Researcher: A phenylalanine on a beta strand marks this site on the target, a GIY-YIG domain-containing protein from the Bacteroidota/Chlorobiota group.

The target reads: MFDELEKYKQKDHFFFMGEEEEIYSVCNAPRAESGVYIVYALQGGGIELVYIGSSGKVNNKGKIRHQLGGLYDEIVGLHMFAKETRKKSLGQKLKAEKIEALDVYWYVTLDSENKDIPLFVKATIMQRFYEMSGRLPRWNKEF

The starting nanobody, numbered sequentially, reads: DVQLVESGGGLVQPGGSLRLSCAASESVSSGAWSAWYRQGPGEQRELVAVISSKGRTYYADSVKGRFTISRDNAKNMVYLLMSNLRPEDTAVYYCNRQGATPWGQGTQVTVSS

Co-folded model of the target and the binder:
């Protein structure tokens, strides 16, 4: 969907298929890397982009600040949901919305080849989504 | 790098059946998901089917009831059984598996009288 993400060499995706799986066992995102991730919901035979997220920061001295657990922990910690609703399992949340699966794409944007600030990349793809659809992804409540 | 080779495509009449196969060059993790995608002429690649490590499946609405994804872990194979084929199923079909390099050559399926 987003051509600007094709340049990142460290990238992959995974599926989470619901109740009999735990997201920590299927998530293949790196624990020590920073970048962006995109969550697609597979529902009713269709696909909807539902969330755009990021992990990692650069400070005013140019240092990369990887969050503990990197992209892995950001995704597995369910930061796509409000803190107060993270108590329910991901499987229960998906069942409540009648979502059959998630397809989660992640991209390392800060590495030896690319020095792209994760929040900037997130903002860029969020802006493109807004231009195409007139709204944010439905799990990104505000931006 | 684990490479994937798709096979089993061909020319078939409407209403016909084919079974696509996806072979990996090396063993893939036994807990891995597998998926089939397709790309028609002038179209973007689209998801067709997924099978989870636990055997749960998901199908695109356009293929539900006609296609079946399956796997044989002992042979390190993933299959797509396609039945009641229609002209709109004409595409290059690609498999993808967790841990493998995606988007190989694919296998052409052509549904035509």
């Amino acid at each position: 969907m987003f051509d600007e993400l094709e340049k990142y060499k460290q990238k992959d995706h995974f599926f989470f298929m619901g109740e009999e799986e735990e997201i920590y066992s299927v998530c293949n995102a790196p624990r020590a890397e920073s970048g962006v991730y995109i969550v697609y919901a597979l529902q009713g035979g269709g696909i909807e982009l539902v969330y755009i997220g990021s992990s990692g920061k650069v400070n005013n001295k140019g240092k990369i600040r990887h969050q503990l657990g990197g992209l892995y922990d950001e995704i597995v910690g369910l930061h796509m949901f409000a803190k107060e609703t993270r108590k329910k399992s991901l499987g229960q949340k998906l069942k409540a919305e009648k979502i059959e699966a998630l397809d989660v794409y992640w991209y390392v944007t800060l590495d030896s080849e690319n020095k792209d600030i994760p929040l900037f990349v997130k903002a860029t793809i969020m802006q493109r989504f807004y231009e195409m659809s007139g709204r944010l992804p439905r799990w990104n409540k505000e931006f | 790098d684990v490479q994937l080779v798709e096979s089993g495509g061909g020319l078939v009449q409407p209403g016909g059946s084919l079974r696509l196969s996806c072979a990996a060059s090396e063993s893939v993790s036994s807990g891995a998901w597998s998926a089939w995608y397709r790309q028609g002429p002038g179209e973007q690649r689209e998801l067709v089917a997924v099978i989870s490590s636990k055997g749960r499946t998901y199908y695109a609405d356009s293929v539900k009831g006609r296609f079946t994804i399956s796997r044989d872990n002992a042979k390190n194979m993933v299959y797509l059984l396609m039945s009641n084929l229609r002209p709109e199923d004409t595409a290059v079909y690609y498999c993808n598996r967790q841990g493998a390099t995606p988007w190989g050559q694919g296998t052409q399926v052509t549904v035509s009288s």

Modeller: Every structure and outcome here is computed, not measured.

Researcher: Does the binder mutant V50K+S53D outperform the start?

Modeller: No, it is predicted to underperform badly. Val50 in CDR2 rests against target Phe15 and Met17, while Ser53 grazes target Glu21. The mutant has no reliable pose, plausibly because a charge enters a hydrophobic patch.

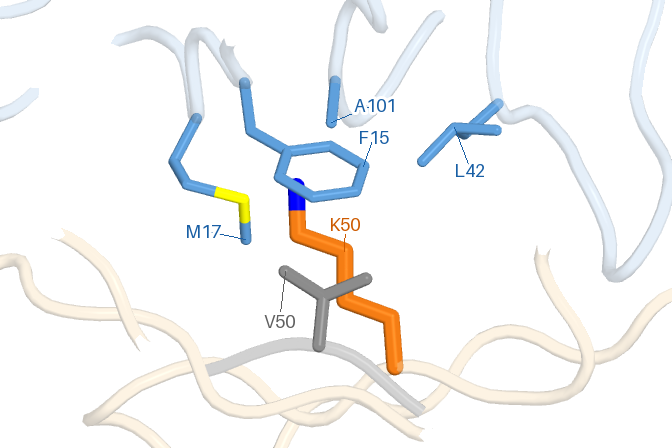
V50K, old side chain gray and new orange, with target Phe15 and Met17 in blue. Only one of the repeated predictions is pictured each time, with dashes for its possible hydrogen bonds; some don't hold up in repeat predictions, and the text doesn't count them.

Researcher: Does V50D+S52T disrupt association?

Modeller: Yes, predicted association is severely disrupted, with no dependable pose. Binder Ser52 originally contacts target Met17, so either mutation could contribute, but both charges tried at position 50 accompany large losses.

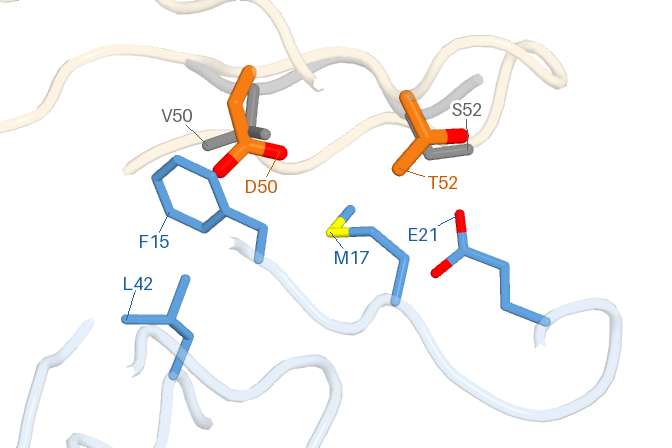
V50D+S52T on the earlier pose, beside target Phe15 and Met17.

Researcher: I'm considering ordering T57I+N96L. Does it bind better or worse?

Modeller: Worse; predicted binding drops. Binder position 57 skims target Met17 either way, but leucine cannot keep the hydrogen bond from CDR3's Asn96 to target His13, a likely cost.

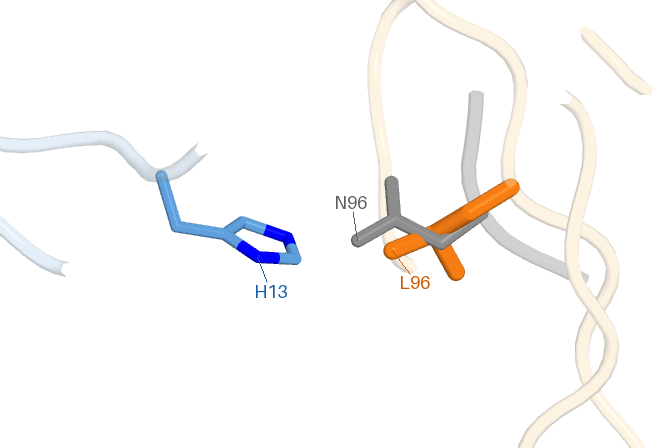
N96L beside target His13.

Researcher: Does G31S+R56K outperform the start?

Modeller: Yes, in the prediction, and it becomes the incumbent. Binder Lys56 keeps arginine's hydrogen bond to the target's Met17 backbone and adds one to its Glu100 backbone, though binder Trp33 leaves target His13. Position 31 makes no steady contact either way, so lysine seems the likelier contributor.

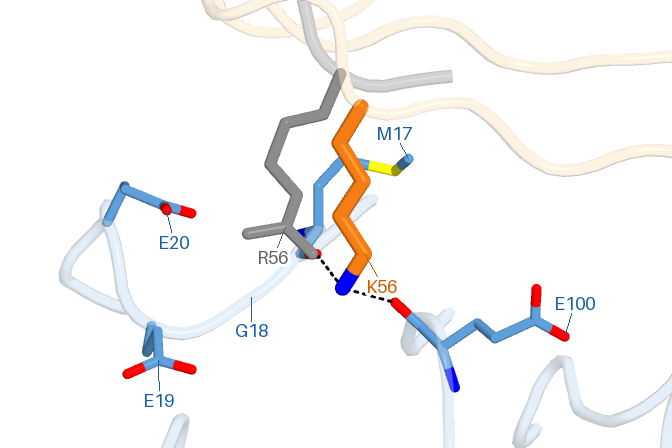
R56K with target Met17, Glu19 and Glu100.

Researcher: Does adding A32N+N96Y disrupt association?

Modeller: Yes, modelled association weakens. Binder Asn32 turns a marginal contact into a hydrogen bond to the target's Ser25 backbone and packing against Val26. Binder Tyr96 hydrogen-bonds to target Asp12 and leans on His13. Losing the His13 hydrogen bond, and framework Leu47's contact with target Leu42, may outweigh those gains.

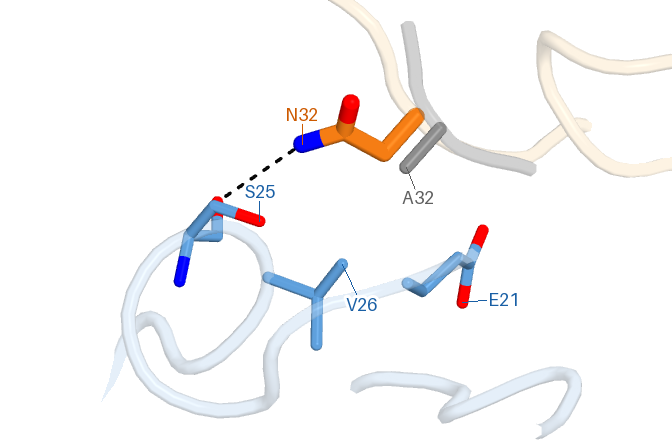
A32N near target Glu21, Ser25 and Val26.

Researcher: Would A32G+K54G bind better or worse?

Modeller: Worse, by prediction. Binder Ala32 loses its faint touch on target Glu21 and Val26, and position 54 its contact with target Glu20. Removing a positive charge beside this acidic loop may hurt, as may added flexibility.

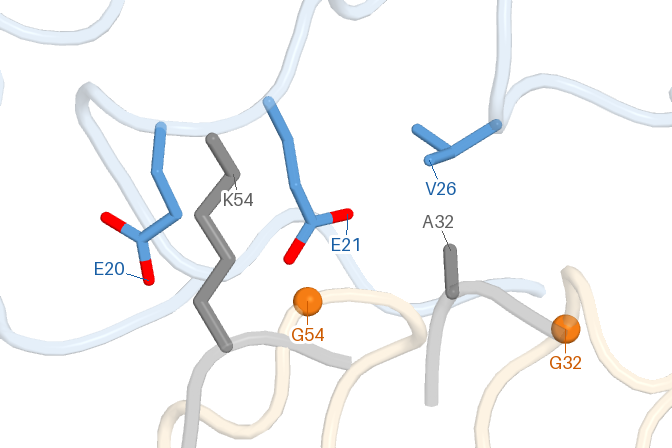
A32G+K54G near target Glu20, Glu21 and Val26.

Researcher: Does K54G+K56R beat the incumbent?

Modeller: No, it is predicted to underperform. The target's Glu20 contact and Glu100 backbone bond disappear. New contacts apparently don't compensate: binder Arg56 reaches target Glu19, and binder Ala32 and Gln98 engage target Val26.

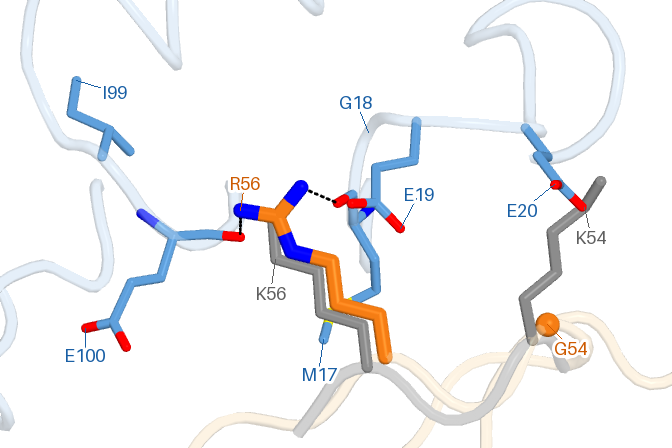
K54G+K56R with target Met17, Glu19, Glu20 and Glu100.

Researcher: Does Y58F+Y59S disrupt association?

Modeller: No, predicted association is promoted, and both mutations carry forward. Binder Phe58 gives up tyrosine's hydrogen bonds to the target's Gly45 and Gly46 backbone, but nestles against its Leu42, Gln43, Gly45 and Ile47. That partly hydrophobic surface may prefer a ring without a hydroxyl. Binder position 59 still only brushes target Gly45.

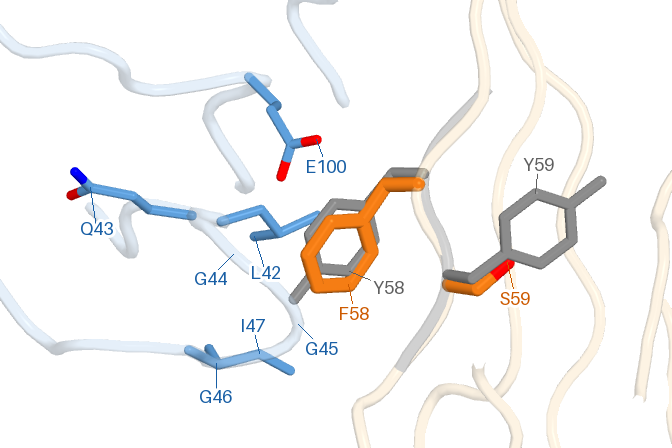
Y58F+Y59S against target Leu42, Gln43, Gly45 and Ile47.

Researcher: If I order A32H+W33I, should I expect better or worse binding?

Modeller: Expect much worse. In CDR1, Trp33 lies against target Phe14 and Phe15; the smaller isoleucine meets Phe15 and Met17, while His32 finds no steady partner. The pose shifts and binder Lys56 loses its bonds to the target backbone, suggesting the broad ring helps seat the nanobody.

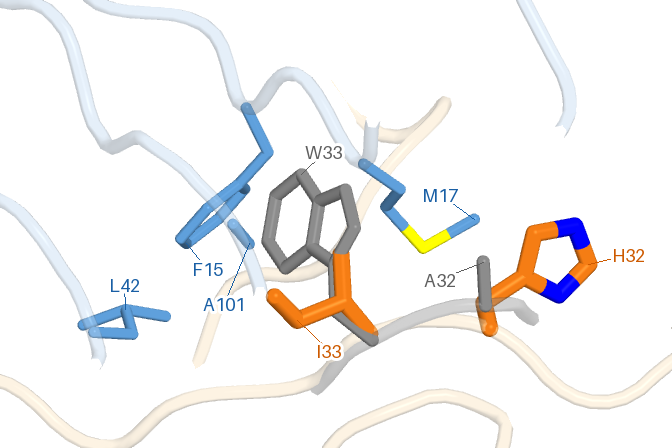
A32H+W33I near target Phe15 and Met17, the old binder overlaid on the new pose.

Researcher: Does A32D+S52Q outperform the incumbent?

Modeller: No, predicted performance falls far below it. Binder Gln52 trades serine's hydrogen bond with target Glu19 for one to the Phe15 backbone, and Asp32 makes no lasting contact. The binder shifts and again loses its Lys56 bonds, perhaps because glutamine needs more room.

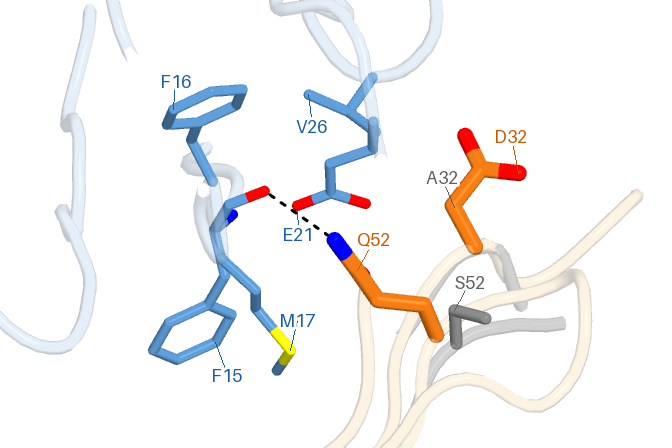
A32D+S52Q near target Phe15, Met17 and Val26, the old binder overlaid on the new pose.

Researcher: Does A35V+K56I+S59D disrupt association?

Modeller: Yes, in the prediction. Binder Val35 gains packing against target Phe15, and position 59 stays peripheral. Isoleucine cannot reproduce Lys56's hydrogen bonds to the target's Met17 and Glu100 backbone, probably the main cost.

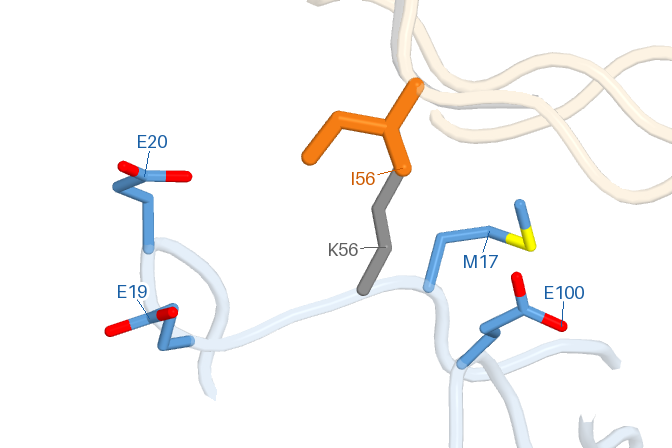
K56I beside target Met17, Glu19 and Glu100.

Researcher: Is A35H+S52D a better or worse one to order?

Modeller: Far worse; computed binding plunges. Binder His35 reaches target His13, Phe15 and Asp103, but Asp52 loses the bond to target Glu19, which may repel it. The pose moves, separating binder Leu47 from target Phe15, and binder Val50 from target Met17.

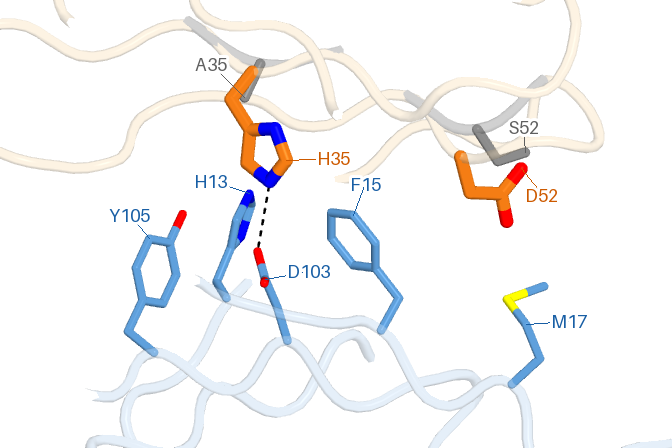
A35H+S52D near target His13, Phe15, Met17 and Asp103, the old binder overlaid on the new pose.

Researcher: Is it correct that K54R+K56N+F58L outperforms the incumbent?

Modeller: No, it is predicted to fare far worse, without a trustworthy pose. It alters binder Lys54, which forms a salt bridge with target Glu20, along with the hydrogen-bonding Lys56 and the Phe58 ring. Their effects can't be separated.

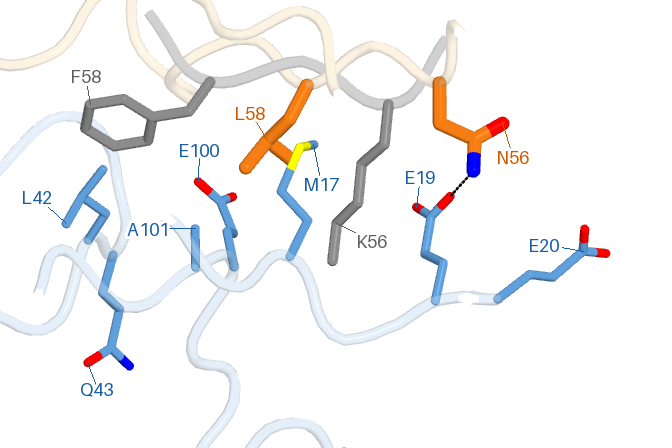
K56N+F58L with target Met17, Leu42 and Glu100.

Researcher: Does S34M+S52G+A100K disrupt association?

Modeller: No, modelled association improves, making this the incumbent. Binder Ser52's hydrogen bond to target Glu19 goes, but the backbone of binder Ser53, Lys54 and Gly55 now bonds to that glutamate. Glycine may let the loop settle around it. Binder Trp33 loses target Phe14. Positions 34 and 100 make no steady contact before or after, though indirect effects remain possible.

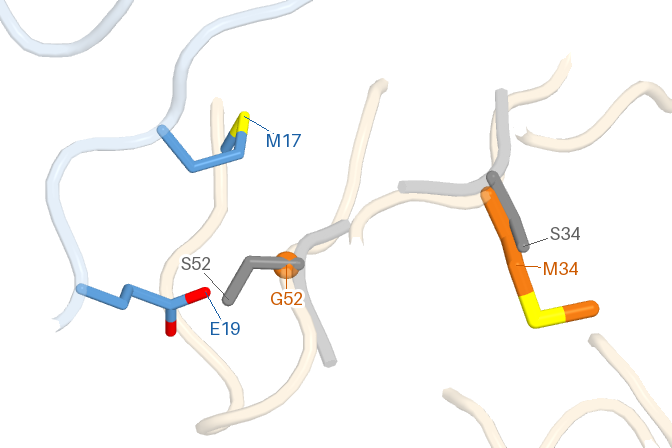
S34M+S52G with target Met17 and Glu19.

Researcher: Would G52F+S59I bind better or worse?

Modeller: Much worse by prediction, with no credible pose. Binder Gly52 only grazes target Met17 and Glu19, as Ser59 does target Gly45. A bulky ring at 52 could crowd the loop holding Glu19.

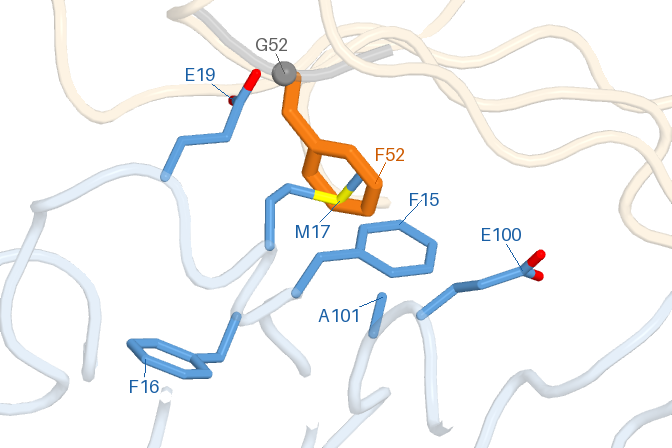
G52F on the earlier pose, near target Phe15, Met17 and Glu19.

Researcher: Which design is best overall?

Modeller: G31S+S34M+S52G+R56K+Y58F+Y59S+A100K, predicted to bind far better than the start, with a confidently modelled interface.

Its sequence is: DVQLVESGGGLVQPGGSLRLSCAASESVSSSAWMAWYRQGPGEQRELVAVIGSKGKTFSADSVKGRFTISRDNAKNMVYLLMSNLRPEDTAVYYCNRQGKTPWGQGTQVTVSS

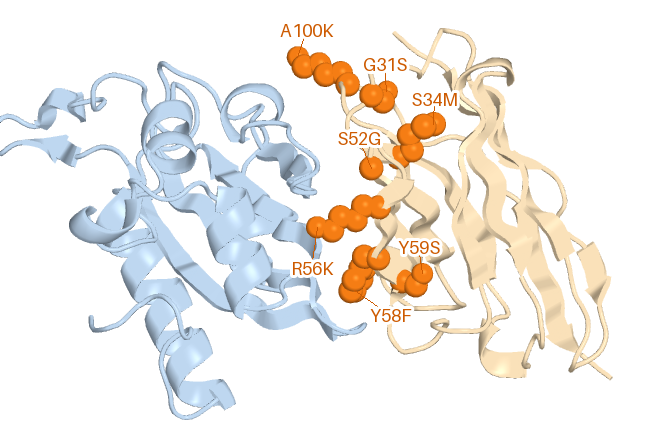
The final complex, target pale blue and binder pale orange, with mutated side chains as orange spheres.

Researcher: What does this target want from a binder?

Modeller: The predictions favor hydrophobic cover for target Phe15 and Met17, supplied by binder Trp33, Leu47 and Val50. They favor phenylalanine at binder position 58 against target Leu42 and Ile47, with binder Asp61 bonding backbone to backbone with target Gly45. Around target Glu19, they favor a CDR2 with glycine at 52, backbone hydrogen bonds, and lysines at 54 and 56, the latter reaching the target's Met17 and Glu100 backbone.

They disfavor charge at binder position 50, bulk or acid at 52, and replacing Trp33, Lys56 or Asn96. Because every mutant combines mutations, each single-position preference remains an inference.